Student: How does a small helical binder grip a surface that mixes greasy leucines and methionine with histidines and many charged side chains? That is the problem posed by this cation-binding protein from Bacteroidota.

The target is: MMSEPIKRHEALQPLSREHHQGLLLAMKVGKGLKKGVALNRIKKYVDWFFSHYLKSHFEAEEKYAFPILDDDHPGVQQALEEHRKIEAFVKSPMHGIQEEQLIEFKQLLEGHIRLEERQLFNEIQEKATAEELQKLEEVLNEADFCLTWSDEFWK

The starting 87-residue minibinder is: QKQHEEEEIEDEEFENERERREREKRARLIAAMRDFLEQLMEEDDDDDDEDDLEIMKEIVQDIEYMGDYYSPRALRQFLRFIIELLQ

In silico complex, binder last:
Amino acid sequence: MMSEPIKRHEALQPLSREHHQGLLLAMKVGKGLKKGVALNRIKKYVDWFFSHYLKSHFEAEEKYAFPILDDDHPGVQQALEEHRKIEAFVKSPMHGIQEEQLIEFKQLLEGHIRLEERQLFNEIQEKATAEELQKLEEVLNEADFCLTWSDEFWK
Amino acid sequence: QKQHEEEEIEDEEFENERERREREKRARLIAAMRDFLEQLMEEDDDDDDEDDLEIMKEIVQDIEYMGDYYSPRALRQFLRFIIELLQ
């Protein structure tokens, strides 16, 4: 049991697939930084990805998934703080962006996704009632990752 | 009506066989990706890439347990994108 990974409940799989896309975003940011790509090109992609994928992802977690755990759950509080930090980065002006901010964003996003996958989603699927899981299945609409971004700076 | 139950059993067996073949195809795709990542870890000395490889290893592990929910076509496209990104 503990020697094998825990299978993700079907109700949460749409969110986990979106997490995989978020990790790819973090890697693309890292590759852009390593290649010396202009920072505003990287930030434009981050903002685009947030508006098309992460915004609704965070809203679904906050409305339907996190409430399954206790309001004062430390991991939920950390995840909420991280949502606000990511949102603040997206809202920050593109003018004057620093390399350090993108590095911090990459690390924040990666750690945030790990917190949710390795701790919170495991606890959520174990605690959730059948009715809560059914509600998640009804309301989660996985983002369409067929949308393309023309400035593939990571290649 | 009298053959209805036999037709439902045959349809269910056909669906189970299709699901089994899709699961096997997903498993082969996942195994190929795991082998690819292990090869990259052995051949690449660049410390900057090590964090990305560990993240990809985590993603492949997660997909292994959710593979039934990805269609083989969607999984292949996703894994191909990962391979292209790492090279």

Tutor: Nonpolar groups need covering, and charges need partners or water. The binder approaches mainly with its second and third helices. Every structure and binding outcome here comes from computation, not experiment.

Student: Does the binder mutation Leu86→Phe improve complementarity with the target?

Tutor: Yes, predicted binding improves, and this becomes the working design. Leu86, on the third helix, only grazes the target's Met27 and Lys31, and Phe86 has no lasting contact. The binder's Ile55 gains Met27, while its Met56 loses Leu24 and its Phe78 loses His20. These changes offer no clear explanation.

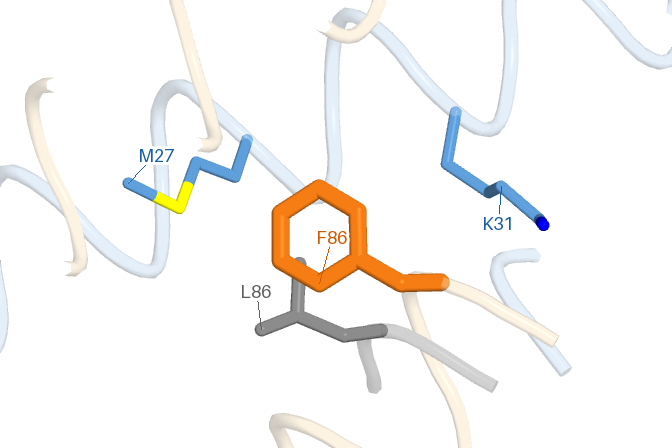
Leu86→Phe beside target Met27 and Lys31, with the old side chain gray, the new one orange and target residues blue. Each close-up shows one of several predicted models, with close polar atoms joined by dashes; some don't hold up in repeat predictions, and the text doesn't count them.

Student: Does Glu19→Gln disrupt association?

Tutor: No, predicted association is essentially unaffected, so the working design stays. Neither side chain at this first-helix position engages the target, although the binder's Phe78 regains His20.

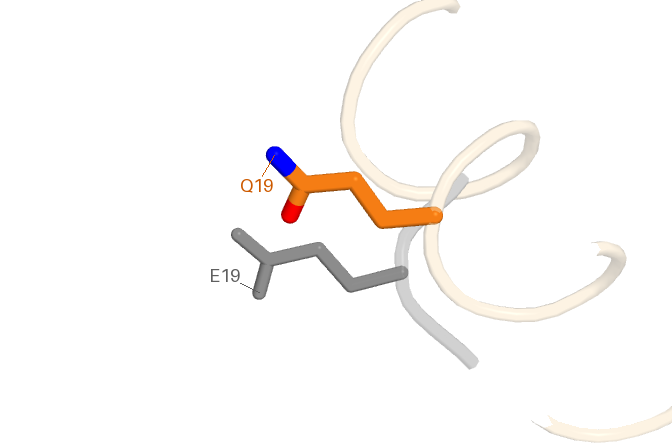
Glu19→Gln, with no target residue near enough to draw.

Student: Where does Asp49→Ser rank against the working design?

Tutor: About level in the predictions, and it is not kept. Serine gives up a salt bridge from the second helix to the target's Lys34, which suggests that this pairing contributes little.

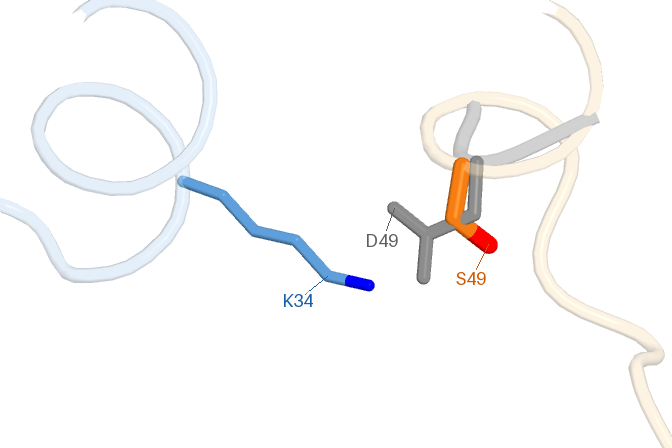
Asp49→Ser near target Lys34.

Student: Which binds more tightly, Asp52→Lys or the working design?

Tutor: The working design, by a wide predicted margin. Asp52, on the second helix, rests against the target's Met27 and pairs with Lys106, though it lies near the like-charged Glu110. Lysine keeps only Met27. It probably replaces an attraction with repulsion from the target's lysines.

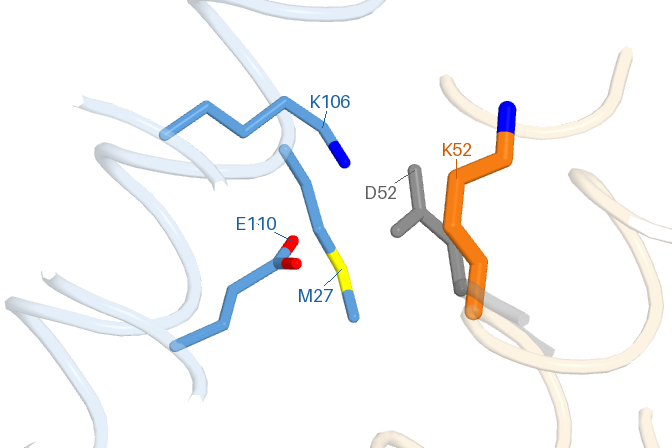
Asp52→Lys among target Met27, Lys106 and Glu110.

Student: Does Glu58→Asp/Met66→Leu retain, exceed or fall short of the working design's binding?

Tutor: It is predicted to fall short and is dropped. Both sites are on the second helix. Asp58 preserves the salt bridges to the target's Arg114 and Arg118. Met66 reaches Arg8, Gln13 and Ser16, whereas branched leucine reaches only Arg8. That lost packing may matter, but the two mutations cannot be separated.

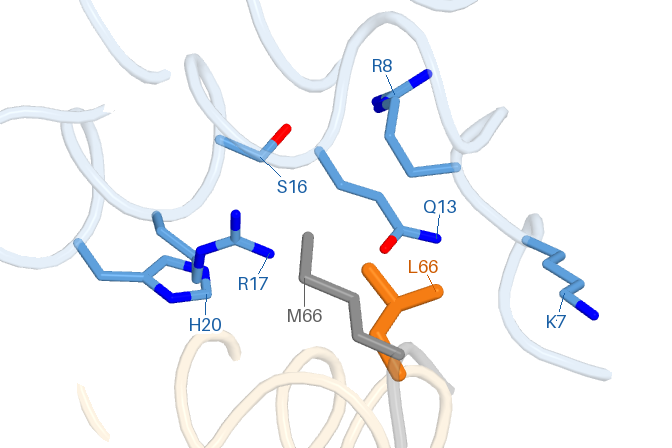
Met66→Leu near target Arg8, Gln13, Ser16 and Arg17.

Student: Does Asp62→Ile/Tyr65→Ala make a better fit?

Tutor: Yes, computed binding improves, and both enter the working design. Asp62, on the second helix, sits near the target's like-charged Glu117; isoleucine instead packs against Ser16, His19, His20 and Glu117. Tyr65 lies against the target's Pro5 and Lys7, whereas Ala65 makes a backbone-to-backbone hydrogen bond with Arg8.

The binder also shifts. Its Glu58 gains Leu23, Ile59 gains Leu24 and Met66 gains Arg17, while Asp52 leaves Lys106 and Glu110, and Phe81 leaves Lys28. Relieved repulsion and a closer backbone approach could both help.

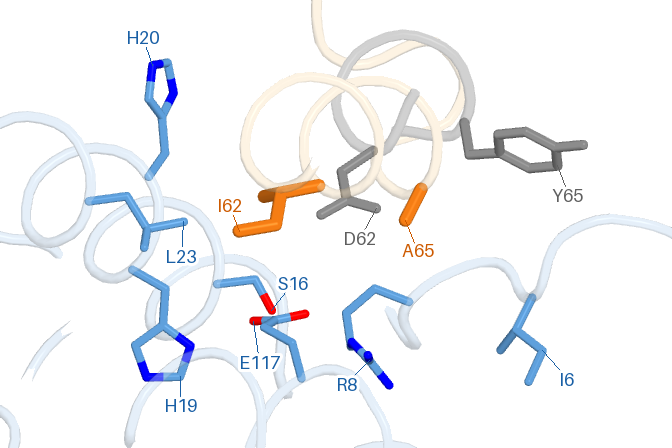
Asp62→Ile/Tyr65→Ala with target Arg8, Ser16, His19, His20 and Glu117.

Student: Does Ile55→Thr/Tyr69→Leu disturb association?

Tutor: Yes, predicted association weakens, so neither is kept. Ile55, on the second helix, nestles among the target's Leu23, Ala26, Met27 and Glu110. Threonine hydrogen-bonds to Glu110 but loses Ala26. In the binder's loop, Tyr69 lies on the target's Arg17, while leucine only brushes Gln13 and Glu142. The binder's Ile62 also loses His19. Thinner packing at either site could be responsible.

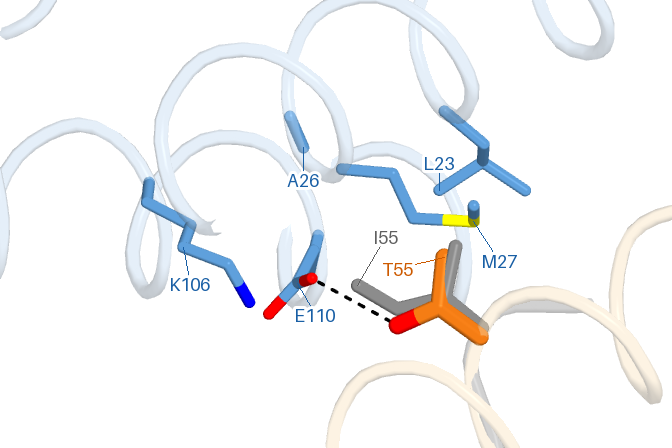
Ile55→Thr among target Leu23, Ala26, Met27 and Glu110.

Student: How should Met66→Asn be ranked?

Tutor: Roughly level in predicted binding, leaving the working design unchanged. Met66 now touches the target's Arg8, Gln13 and Arg17. Asparagine loses Arg8, and the binder's Ile62 loses Ser16, but a new hydrogen bond to Arg17 may compensate. This polar patch seems to accept an amide.

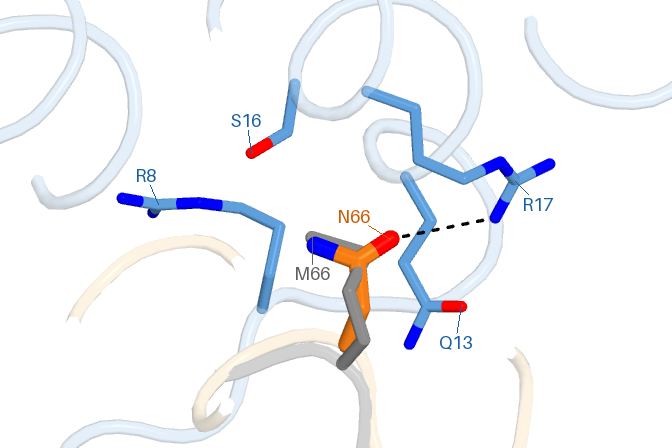
Met66→Asn beside target Arg8, Gln13, Ser16 and Arg17.

Student: Between Ile63→Tyr and the working design, which holds tighter?

Tutor: The predictions favor the working design. Both side chains pack from the second helix against the target's His20, and tyrosine adds a hydrogen bond to it. However, the binder's Asp52 loses Met27. Perhaps the larger ring disturbs how the helix sits.

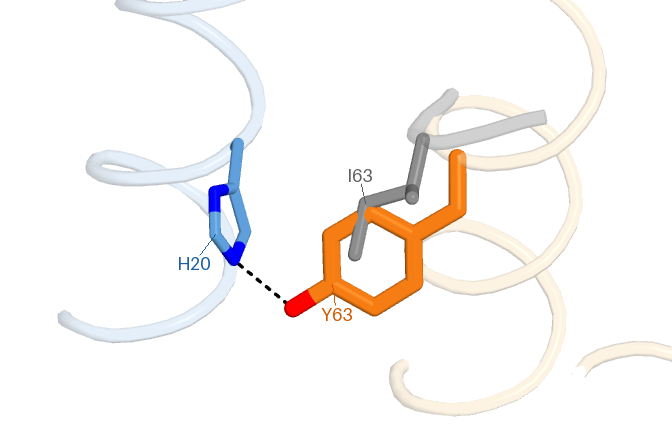
Ile63→Tyr against target His20.

Student: Does Ile55→Phe match, beat or trail the working design?

Tutor: It trails far behind in predicted binding and is discarded. No reliable bound arrangement emerges, so there are no new contacts to read. The space among the target's Leu23, Ala26, Met27 and Glu110 is probably too tight for a ring.

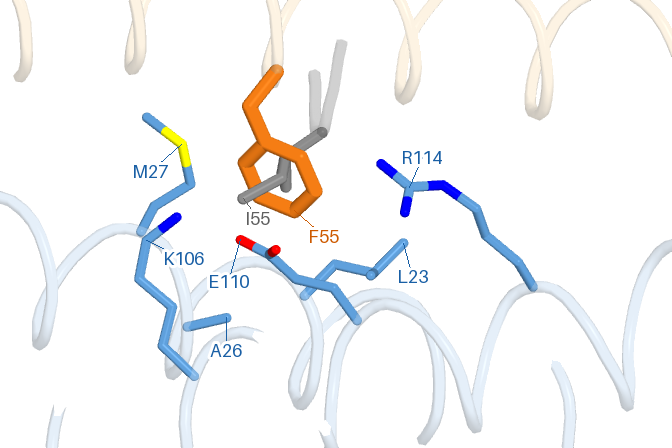
Ile55→Phe with target Leu23, Ala26, Met27 and Glu110.

Student: Does Ile55→Val improve complementarity?

Tutor: No, predicted binding is about the same, and isoleucine stays. Valine keeps the target's Leu23 and Glu110 but loses Ala26 and Met27. A slightly smaller nonpolar side chain apparently suffices.

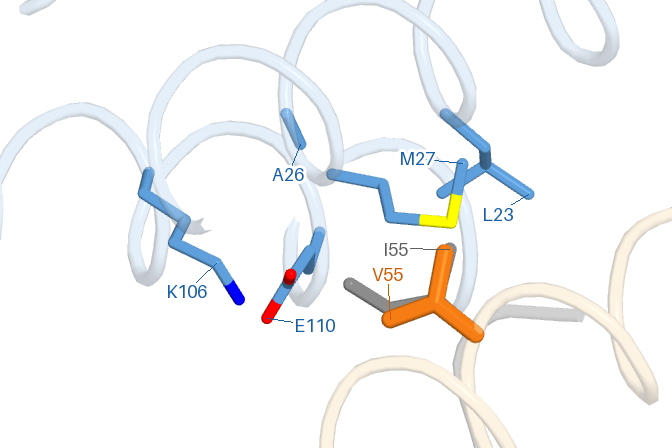
Ile55→Val with target Leu23, Ala26, Met27 and Glu110.

Student: Does Tyr70→Leu disrupt association?

Tutor: No, the modelled association hardly changes, and the working design stands. This loop tyrosine only skims the target's Arg17 and His20, and leucine makes no persistent contact. The binder's Ile62 loses His19, while its Tyr69 gains a hydrogen bond to His20, possibly offsetting the losses.

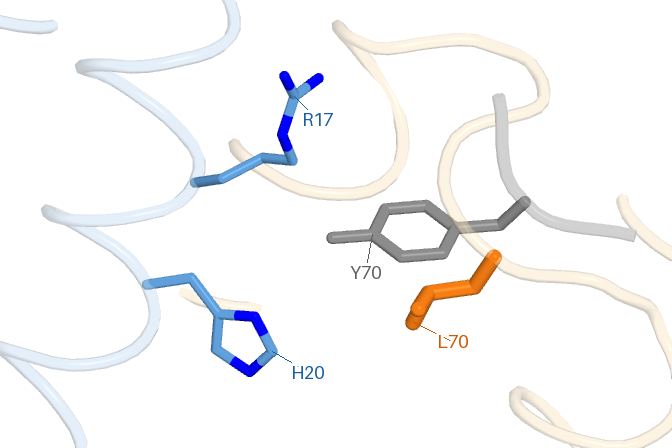
Tyr70→Leu near target Arg17 and His20.

Student: Where would you place Met66→Tyr/Leu85→Tyr?

Tutor: Far below the working design in the predictions, so it is dropped. Tyr66 keeps the target's Arg8 and hydrogen-bonds to Ser16 and Glu117, but abandons Gln13 and Arg17. On the third helix, Tyr85 keeps leucine's contacts with Met27 and Lys31 and adds a backbone hydrogen bond to Lys31.

The binder moves: its Phe81 gains Lys28, but Glu58 loses Leu23, Ile59 loses Leu24 and Ile62 loses Ser16. Added bulk at either site may lever the second helix out of place.

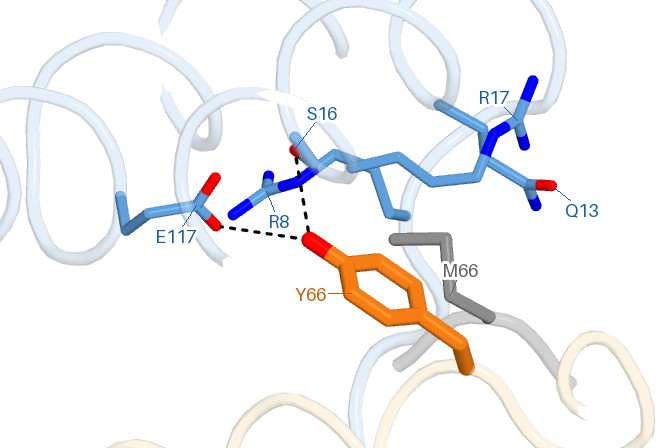
Met66→Tyr among target Arg8, Gln13, Ser16, Arg17 and Glu117.

Student: Which binds more tightly, Asp52→Tyr/Met66→Tyr or the working design?

Tutor: The working design is predicted to be far tighter and stays. The variant finds no dependable placement. It gives up Asp52, which now touches the target's Met27 and pairs with Lys34, along with the methionine lying against Arg8, Gln13 and Arg17. Tyr66 is suspect after appearing in both of these pairs, but neither isolates it.

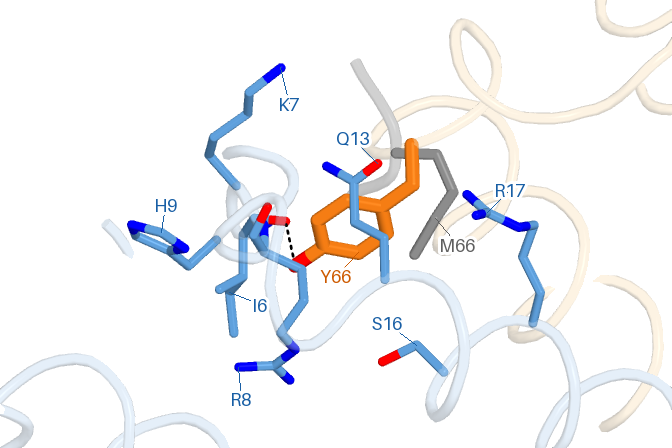
Met66→Tyr near target Arg8, Gln13, Ser16 and Arg17.

Student: Does Glu58→Trp retain, exceed or fall short of the current binding?

Tutor: It falls far short in the predictions and is not kept. Glu58 packs against the target's Leu23 and forms salt bridges with Arg114 and Arg118. Tryptophan touches Leu23 and Arg114 but makes neither bridge. These arginines seem to need a carboxylate, though bulk may also hurt.

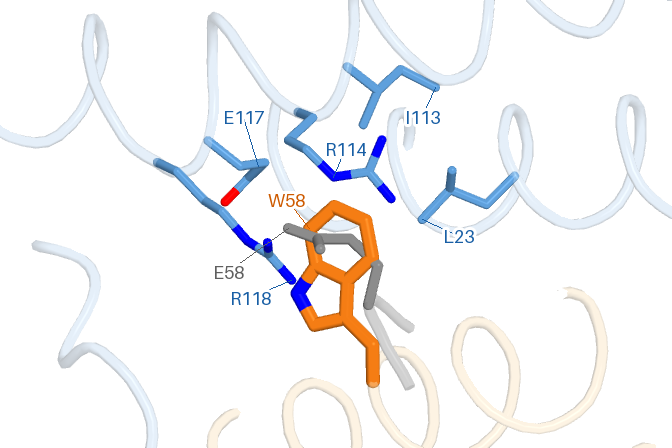
Glu58→Trp beside target Leu23, Arg114 and Arg118.

Student: Does Arg18→Glu/Asp51→Glu improve the fit?

Tutor: Yes, predicted binding improves, and both join the working design. Position 18, on the first helix, has no stable target contact before or after. Position 51, on the second, pairs with the target's Lys106 either way, and the binder's Asp52 gains packing against Lys31. Glutamate's longer reach or the more negative overall charge might help, but the contacts do not settle it.

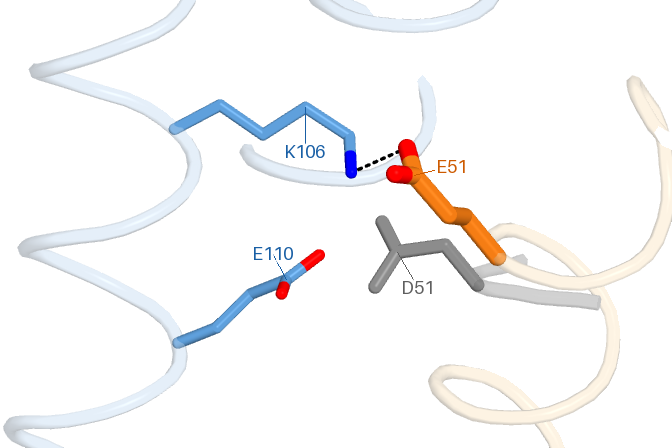
Asp51→Glu near target Lys106 and Glu110.

Student: Does Glu19→Gln/Gly67→Pro interfere with association?

Tutor: Yes, computed association is weaker, so both are left out. Position 19 still makes no contact. Gly67, in the loop, grazes the target's Lys7, and proline loses that touch. The binder shifts: its Asp48 loses Lys34 and Glu51 loses Lys106. Its Asp46 and Asp52 pair with those lysines instead, with Asp52 approaching the like-charged Glu110. Proline may constrain the loop, though it is not tested alone.

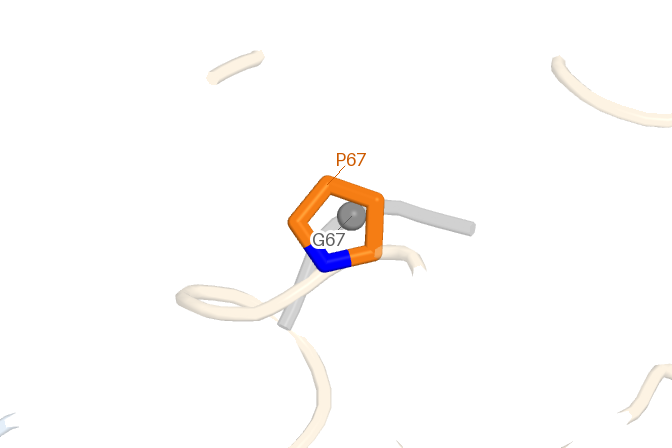
Gly67→Pro, with the old binder overlaid on the new pose and no target residue near enough to draw.

Student: How does Gly67→Pro/Asp68→Glu rank?

Tutor: About level in predicted binding, and it is not adopted. Proline again makes no contact, but Glu68 reaches from the loop to form a salt bridge with the target's Lys7, which aspartate does not. The binder's Asp52 loses its bridge to Lys34, and Met66 its backbone hydrogen bond to Gln13. Proline therefore seems tolerable in some settings.

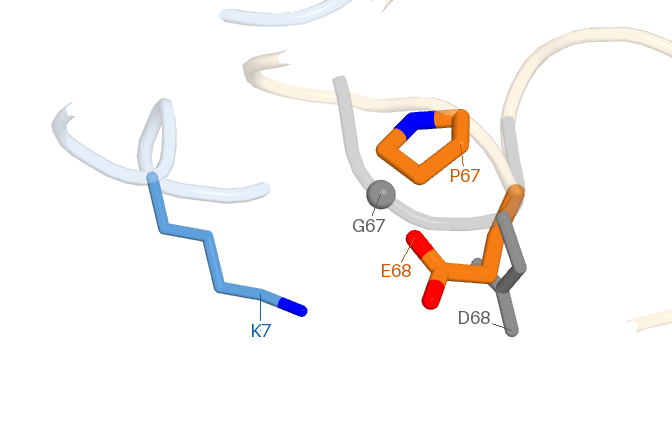
Gly67→Pro/Asp68→Glu near target Lys7.

Student: Which design comes out best overall?

Tutor: The one carrying Arg18→Glu/Asp51→Glu/Asp62→Ile/Tyr65→Ala/Leu86→Phe. It is predicted to bind far better than the start, with a confidently modelled interface.

Its sequence is: QKQHEEEEIEDEEFENEEERREREKRARLIAAMRDFLEQLMEEDDDDDDEEDLEIMKEIVQIIEAMGDYYSPRALRQFLRFIIELFQ

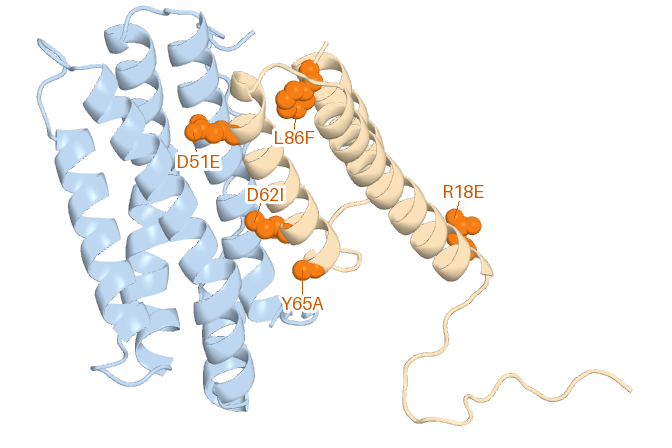
The final complex, with the target pale blue, the binder pale orange and side chains that differ from the start as orange spheres.

Student: So what does this target want from a binder?

Tutor: The predictions favor a helix with a nonpolar face and well-placed acids. Binder position 55 suits isoleucine or valine against the target's Leu23. The binder's Met56, Ile59, Ile63, Phe78, Phe81 and Leu85 cover the stretch formed by the target's His20, Leu23, Leu24 and Met27. Ile62 and Ala65 are favored as a pair, packing near the target's Glu117 and bonding to the backbone of Arg8. Position 66 accepts methionine or asparagine against the target's Gln13 and Arg17.

Acids are favored at binder position 58, facing the target's Arg114 and Arg118, and at 51 and 52, facing Lys106, Lys31 and Lys34. The predictions argue against lysine at binder position 52, aromatic rings at 55, 58 and 63, and, less certainly, tyrosine at 66. An extra hydrogen bond seems a poor trade when it costs packing along the helix.